Editing a nanobody against an Anaerotignum metallopeptidase

The target is a metallopeptidase family protein from an unclassified Anaerotignum. Its site is mostly helical, with hydrophobic side chains among charged ones.

Target sequence: MISMEEFEILADQVANEIPSVFYNGLNGGIRLKEEERLHPLSREKAPVYILGLYIKDEFLGCRIELYYGSFAKVCRNFVKERMIKEIRDVLRHEFQHHVEIMCGNIDLILEDEKELKKIEKRRRRNM

Starting nanobody: QVQLQESGGGLVQPGGSLRLSCAASGSTISNNFVGWYRQAPGKQREPVAISFNEGLTVYAEPVKGRFTISRDNAQNKVYLQMNSLKPEDTAVYYCWLFDWDLGKQSWGQGTQVTVSS

Here is the predicted structure of the unmutated complex.
């Protein structure tokens, strides 16, 4: 299993691949959590791990969280290339949720795309 | 290699219609983000319409209700139906795709749309 530190490097790589237009309104960025997270419908013999979650908070805004502990349970035998594809797939799903919430805001990002990516990198490093 | 080829541009009078087509190869449009951007002279390239999947599309505010993006997964094509065209719609229109398997976006060469009396 890759370390939390290695997971952060891979997640940063994937985040940089995603076009900046999709970060519009994602003011809380992508946050990496060390913990695992169980789905509320998990059973003792059939745990369902949440790998990522889209969160809309009235006061804190919108963010995506990725749960390293959940990846450690579900993806423990993944090589780097497979882990990158899994992170990418999780982020695709969470960005679909973000777009659904932010429908119609696509025009507001264009002027500051480069600056938004810099802000995202700084936020991830401060986690 | 991902290749995107646009067609259907041209000269049209205000109030007219055009249908743009984009043929994709080297990537499938299903499960990927696809769309249309445009660039007017002296301006930055801007998104016009993006299809995130069969049921989720987003339009730029100036084109809402006039433009419709659609997919043909069997032919691996994306379309943009442009109705009620205005002079401010004059631009080069680019087909766009973000391939989630490769982590890459790709662009077509563009097709000119000119709306003029």
């Amino acid at each position: 299993m890759i370390s939390m530190e290695e997971f952060e490097i891979l997640a940063d790589q994937v985040a940089n691949e995603i076009p900046s237009v999709f970060y519009n309104g994602l003011n809380g960025g992508i946050r990496l959590k060390e913990e695992e997270r169980l789905h509320p419908l998990s059973r003792e013999k059939a745990p369902v791990y949440i790998l990522g979650l889209y969160i809309k908070d009235e006061f804190l805004g919108c963010r995506i969280e990725l749960y390293y502990g959940s990846f450690a349970k579900v993806c423990r035998n993944f090589v780097k290339e497979r882990m990158i594809k899994e992170i990418r797939d999780v982020l695709r799903h969470e960005f679909q949720h973000h777009v659904e919430i932010m429908c119609g805001n696509i025009d507001l990002i264009l002027e500051d795309e480069k600056e938004l990516k810099k802000i995202e990198k700084r936020r991830r490093r401060n986690m | 290699q991902v290749q995107l080829q646009e067609s259907g541009g041209g000269l049209v009078q205000p109030g007219g219609s055009l249908r743009l087509s984009c043929a994709a190869s080297g990537s499938t449009i299903s499960n990927n983000f696809v769309g249309w951007y445009r660039q007017a002279p002296g301006k930055q390239r801007e998104p016009v319409a993006i299809s995130f999947n069969e049921g989720l599309t987003v339009y730029a505010e100036p084109v809402k209700g006039r433009f419709t993006i659609s997919r043909d997964n069997a032919q691996n094509k994306v379309y943009l139906q442009m109705n009620s065209l205005k002079p401010e719609d004059t631009a080069v229109y680019y087909c766009w795709l973000f391939d989630w398997d490769l982590g890459k976006q790709s662009w077509g060469q563009g097709t000119q749309v000119t709306v003029s009396s």

Both chains are numbered sequentially, without an antibody numbering scheme. The site includes the target's nonpolar I18, P19, F22, F95 and V99, its polar Q96, and its charged E17, R88, R92 and E100. All effects on binding, and the structures behind them, come from computer prediction rather than experiment.

Each candidate edits the running best, initially the starting nanobody, and is compared with it. Edits carry forward only when a candidate takes over that role.

1. What happens with N to V at position 31, F to Y at positions 33 and 98, and G to Y at position 103? Prediction: The modelled interface deteriorates sharply. Beforehand, binder N31 makes a backbone hydrogen bond to target R92, while the two phenylalanines cover target F22 and E17 through P19. The candidate has no reliable pose, so the cause stays unclear.

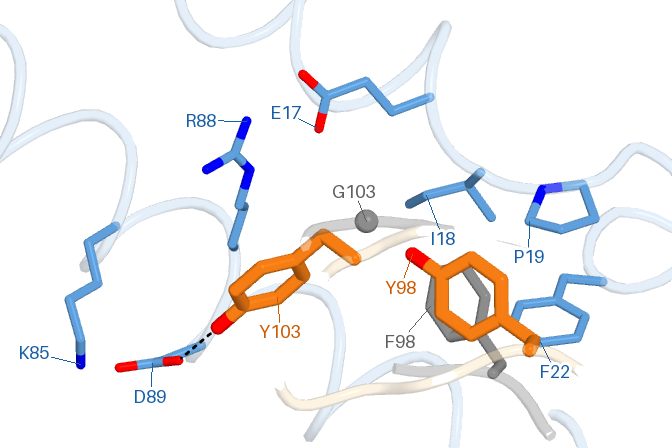
F to Y at position 98 and G to Y at position 103, with old side chains gray, new ones orange and target residues, including E17, P19 and R88, blue. Throughout, dashed lines are the polar contacts of just the one model drawn; the description keeps to bonds found in a majority of the models.

2. How does F to L at position 98 fare alone? Prediction: It is predicted to diminish binding. The CDR3 phenylalanine lies against target E17, I18 and P19, whereas leucine only grazes E17, probably lacking the breadth to cover this patch. The nanobody shifts, gaining some contacts elsewhere and losing others.

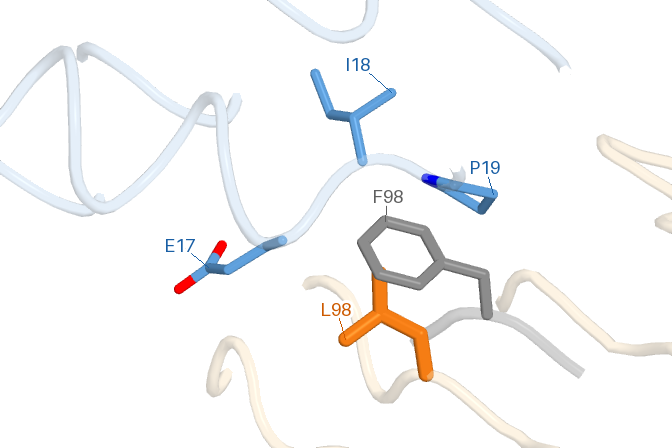
F to L at position 98, beside target E17, I18 and P19.

3. What if F to L at position 98 comes with G to D at position 103? Prediction: Predicted affinity is far lower, and the nanobody cannot be placed with confidence. The original glycine sits near target E17 and R88, so aspartate might add crowding or repulsion from E17 to the loss of the ring.

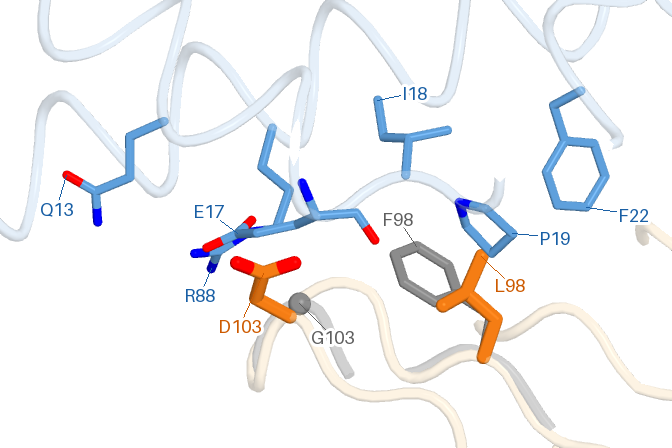
F to L at position 98 and G to D at position 103, overlaid on the earlier pose near target E17, P19 and R88.

4. What does L to T at position 102 do? Prediction: The edit is predicted to be helpful and joins the running best. Leucine in this CDR3 spot brushes target R88, while threonine brushes both E17 and R88, and binder I50 gains contact with target F22. A small polar residue may suit these charged neighbours, though such light contacts explain little.

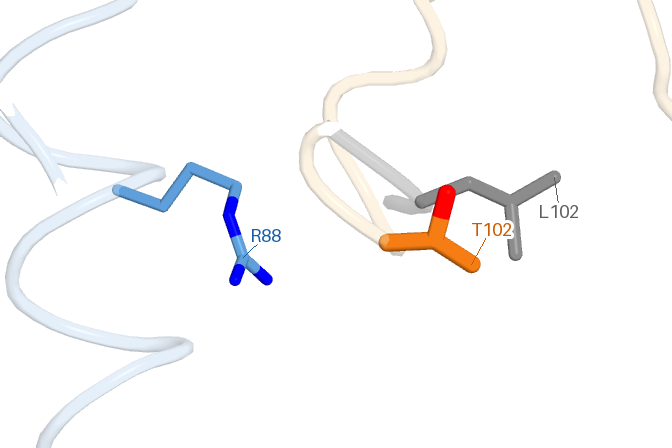
L to T at position 102, beside target R88.

5. How about L to I at position 56 with F to M at position 98? Prediction: The pair is predicted to be very harmful. Binder L56, in CDR2, normally rests on target V99 and E100. Isoleucine branches differently, and methionine removes the ring facing target I18 and P19. No dependable pose emerges, and either edit could be responsible.

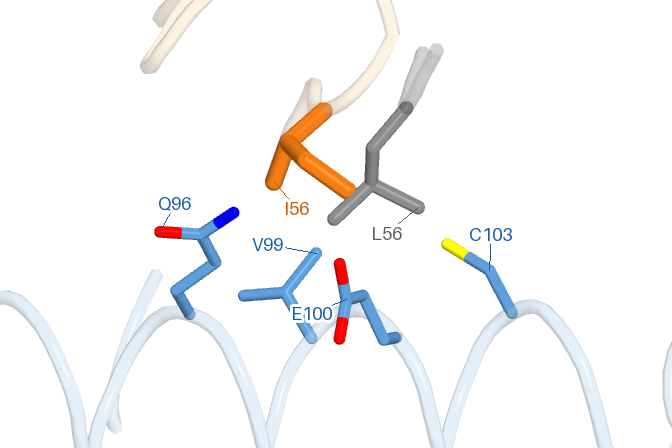
L to I at position 56, near target Q96, V99 and E100.

6. What does F to L at position 98 do with binder T102 in place? Prediction: Predicted affinity is much lower. The contacts with target E17, I18 and P19 give way to an uncertain pose. As the only edit, it suggests that the aromatic ring helps anchor CDR3.

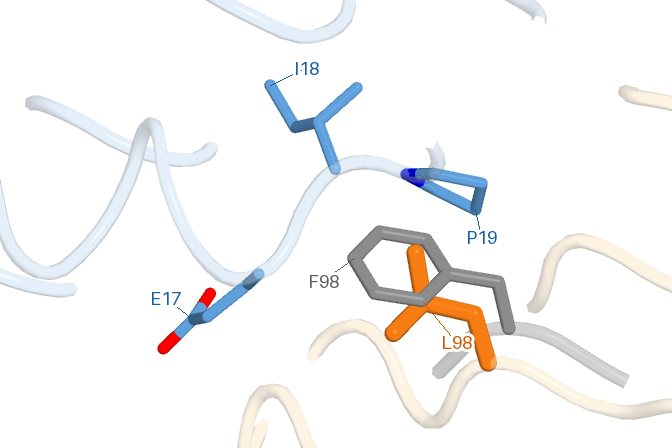
F to L at position 98, with target E17, I18 and P19.

7. What follows from V to A at position 58, F to I at position 98, T to R at position 102 and G to V at position 103? Prediction: The modelled interface deteriorates badly, leaving no trustworthy pose. The valine that meets target C103 is shortened, and an arginine is introduced near target R88. Losing binder F98 is a plausible cause, but it is not isolated here.

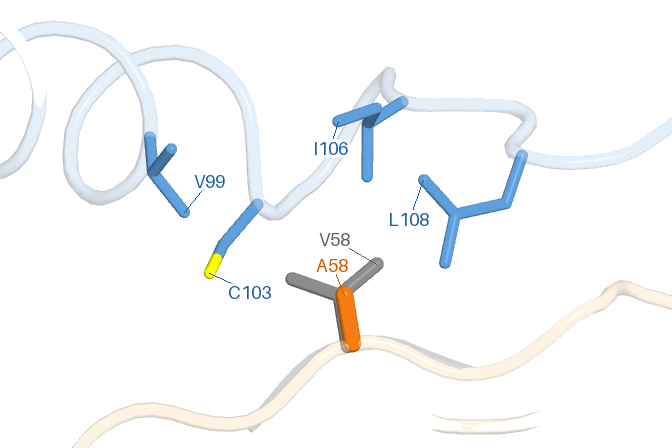
V to A at position 58, overlaid on the earlier pose near target V99, C103 and I106.

8. What about G to W at position 103 and Q to Y at position 105? Prediction: Together they are predicted to diminish binding greatly. In the running best, the glycine skims target E17 and R88, and the glutamine leans on target P19. Two bulky rings may crowd this part of CDR3, although the pose is too uncertain to tell.

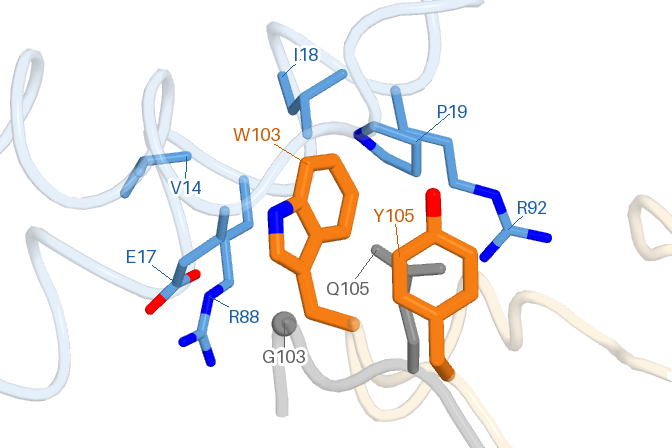
G to W at position 103 and Q to Y at position 105, near target E17, P19 and R88.

9. How does the nanobody take V to A at position 58, W to E at position 100, T to E at position 102 and G to R at position 103? Prediction: Expected affinity is far lower, with no settled pose. Binder W100 spans target I18, R88, L91 and R92. Glutamate could in principle pair with the arginines, but offers little of tryptophan's nonpolar surface. The other edits may contribute too.

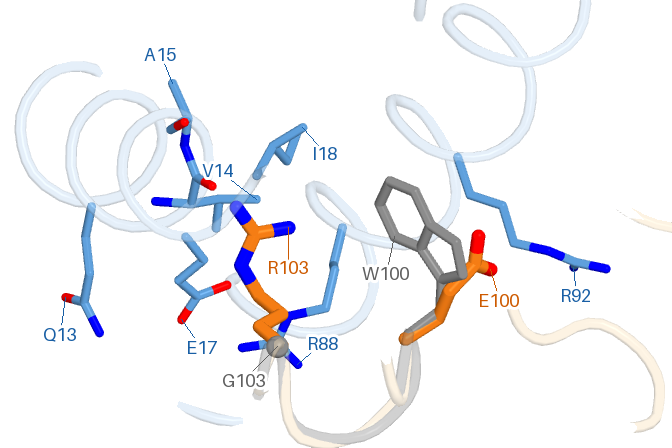
W to E at position 100 and G to R at position 103, overlaid on the earlier pose near target E17, I18, R88 and R92.

10. What comes of N to L at position 31, I to K at position 50, Y to W at position 59 and T to R at position 102? Prediction: This set is predicted to be severely harmful, and its placement is unreliable. Binder I50 touches target F22, so lysine might bury a charge against that ring. Binder Y59 has no steady target contact to lose. No edit can be singled out.

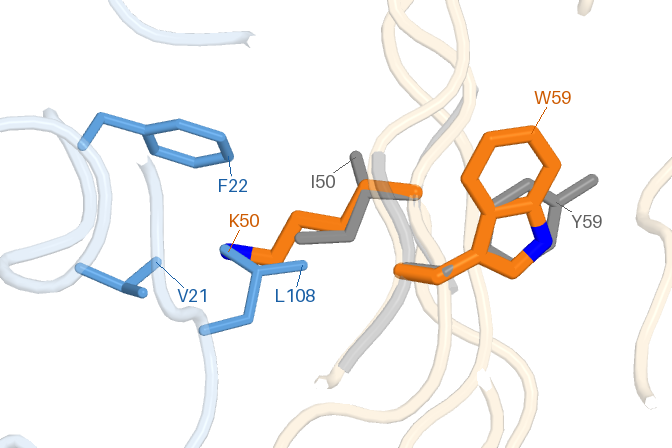
I to K at position 50 and Y to W at position 59, overlaid on the earlier pose near target V21, F22 and L108.

11. And F to L at positions 33 and 52, L to E at position 56 and D to G at position 101? Prediction: Computed affinity is much lower, without a credible pose. Two rings that meet target F22 disappear, as does the aspartate with a backbone hydrogen bond to target R88. The new glutamate may also be repelled by target E100.

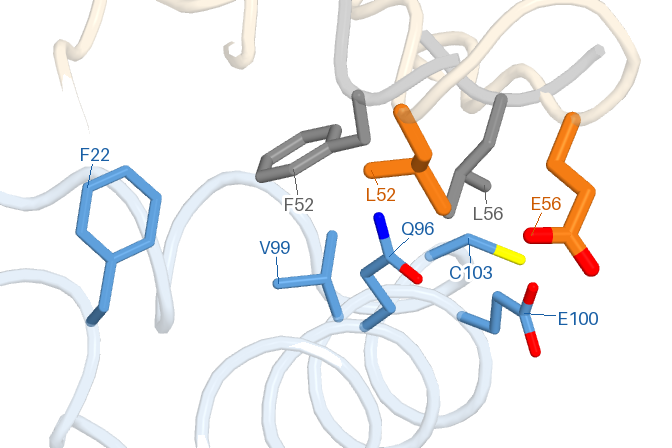
F to L at position 52 and L to E at position 56, near target F22, V99 and E100.

12. What happens with F to W at position 33 and W to F at position 100? Prediction: The swap is predicted to boost binding strongly and becomes the running best. In CDR1, binder F33 touches target F22 and Q96. Tryptophan keeps both, reaches R92 and F95, and hydrogen bonds to Q96, plausibly because its larger ring carries an NH donor. The pose shifts, bringing binder L56 against target Q96 too. Binder F100 gives up target I18 and L91, but stays against R88 and R92 and adds a backbone hydrogen bond to R88. The gain belongs to the pair.

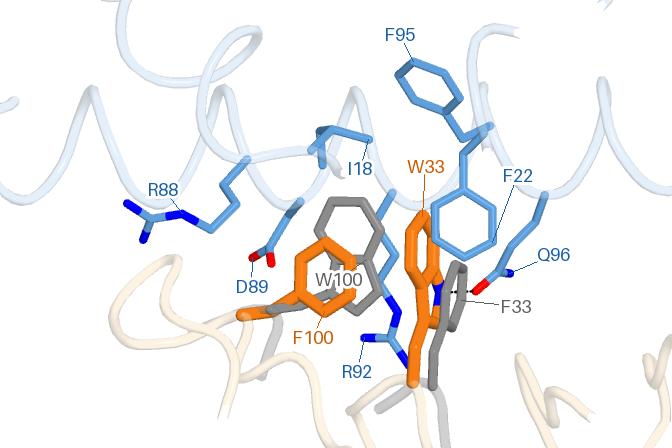
F to W at position 33 and W to F at position 100, among target F22, R88, R92, F95 and Q96.

13. How does L to H at position 56 play out? Prediction: The modelled interface deteriorates markedly. Leucine covers target Q96, V99 and E100, while histidine keeps only E100, to which it hydrogen bonds. Binder W33 also loses its hydrogen bond to target Q96. The new polar bond apparently cannot repay these losses.

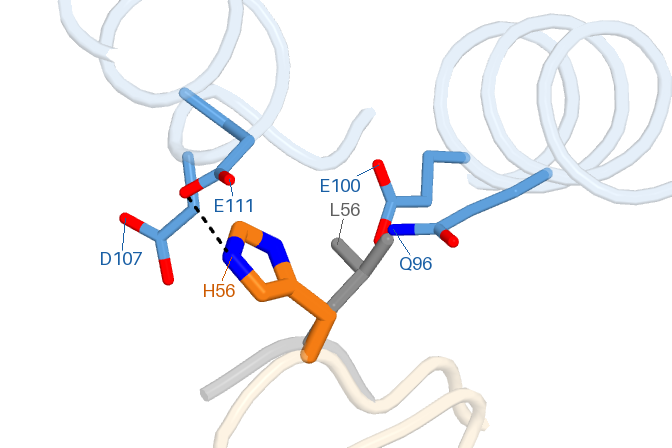
L to H at position 56, with the old binder overlaid on the new pose near target Q96 and E100.

14. What about I to V at position 29, N to G at position 31, G to R at position 55 and V to A at position 58? Prediction: Predicted affinity is higher, and all four edits enter the running best. Binder positions 29 and 55 make no steady target contact before or after, and G31 preserves the backbone hydrogen bond to target R92. Position 58 goes from grazing target V99 and I106 to grazing V99 and C103. These contacts do not explain the gain.

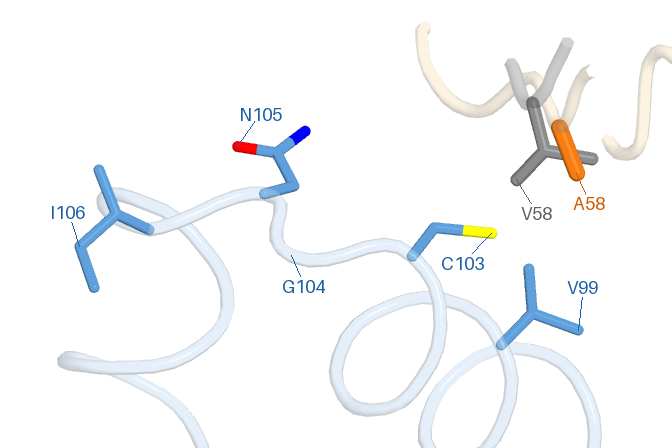
V to A at position 58, near target V99, C103 and I106.

15. What is the effect of W to F at position 33? Prediction: The reversal is predicted to be harmful. Phenylalanine retains target F22, R92 and Q96 but loses F95 and the hydrogen bond to Q96. New contacts elsewhere, with target I106 and L110, do not appear to compensate. This single edit supports a role for the tryptophan itself.

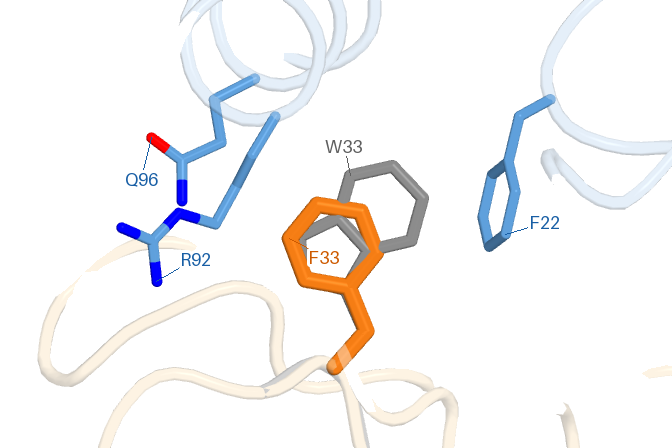
W to F at position 33, with the old binder overlaid on the new pose near target F22, R92 and Q96.

16. How do I to M at position 50, W to F at position 96, F to L at position 100 and T to R at position 102 combine? Prediction: They are predicted to diminish binding substantially. Binder positions 50 and 96 still meet target F22, but positions 100 and 102 leave R88, and L100 makes its backbone hydrogen bond to target R92 instead. In the shifted pose, binder G31 and W33 lose their hydrogen bonds, suggesting that the disruption spreads to CDR1.

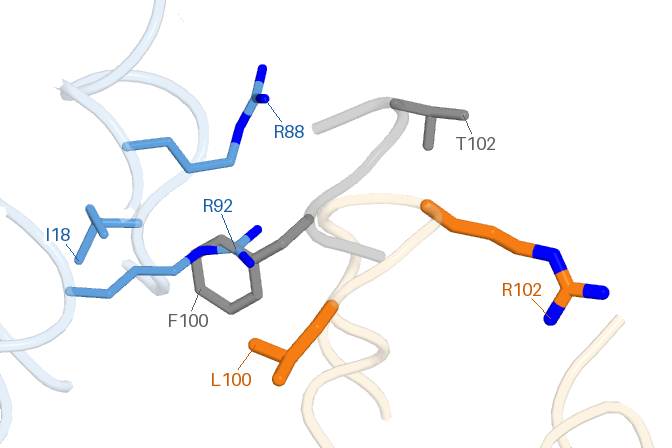
F to L at position 100 and T to R at position 102, near target I18, R88 and R92.

17. What results from G to S at position 31, W to F at position 33, F to L at position 52 and G to L at position 103? Prediction: Modelled affinity is lower. Binder S31 and L52 keep their predecessors' contacts, and L103 settles against target V14, E17 and R88. However, the pose shifts, binder F98 leaves target I18, and position 33 again loses target F95 and the Q96 hydrogen bond, which may account for the decline.

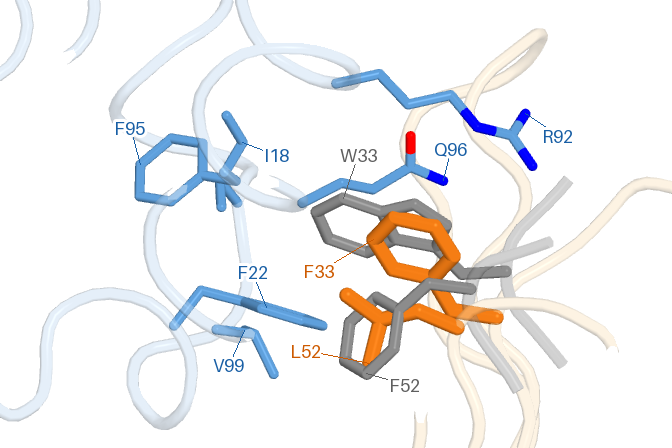
W to F at position 33 and F to L at position 52, near target F22, F95, Q96 and V99.

18. What do L to F at position 56 and G to D at position 103 bring? Prediction: The modelled interface deteriorates steeply, and no convincing pose remains. A rigid ring may fit poorly where leucine meets target Q96, V99 and E100, or aspartate may be unwelcome beside target E17.

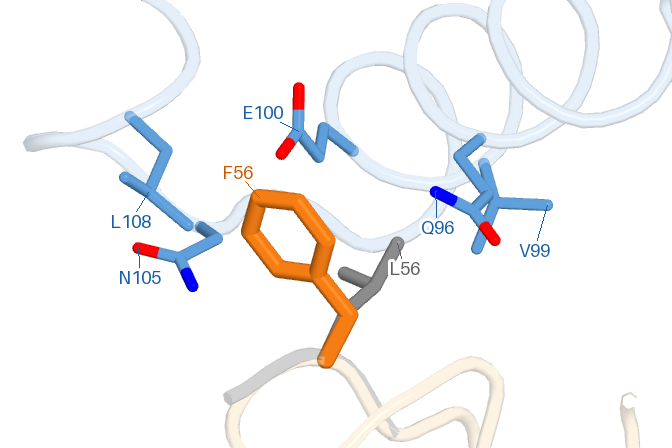
L to F at position 56, overlaid on the earlier pose near target Q96, V99 and E100.

The overall best is candidate 14, which also carries the edits of candidates 4 and 12. Its interface is modelled with confidence, and its predicted affinity is far higher than the starting nanobody's.

Final nanobody: QVQLQESGGGLVQPGGSLRLSCAASGSTVSGNWVGWYRQAPGKQREPVAISFNERLTAYAEPVKGRFTISRDNAQNKVYLQMNSLKPEDTAVYYCWLFDFDTGKQSWGQGTQVTVSS

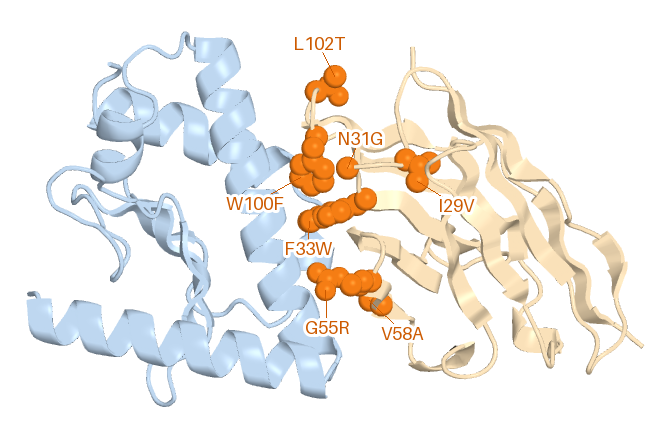
The whole final complex, with the target pale blue, the binder pale orange and side chains that differ from the start as orange spheres.

What does this target want? The predictions favor aromatic anchors: tryptophan at binder position 33, against target F22, R92 and F95 and hydrogen bonded to Q96, and phenylalanine at position 98, across target E17, I18 and P19. They also favor leucine at position 56, over target Q96, V99 and E100. Single edits support all three choices.

The remaining evidence is less direct. Hydrophobic binder residues I50, F52 and W96 surround target F22, binder F100 lies along target R88 and R92, and binder Q105 meets target P19. Binder positions 31, 100 and 101 hold those two arginines through backbone hydrogen bonds. At position 102, threonine is favored over leucine.

The predictions argue against shrinking the side chains at binder positions 33 and 98, or trading the packing at 56 for a polar bond. Every candidate that replaces G103 or adds charge at 50, 56, 100 or 102 also fares worse, though always alongside other edits, so those warnings are tentative.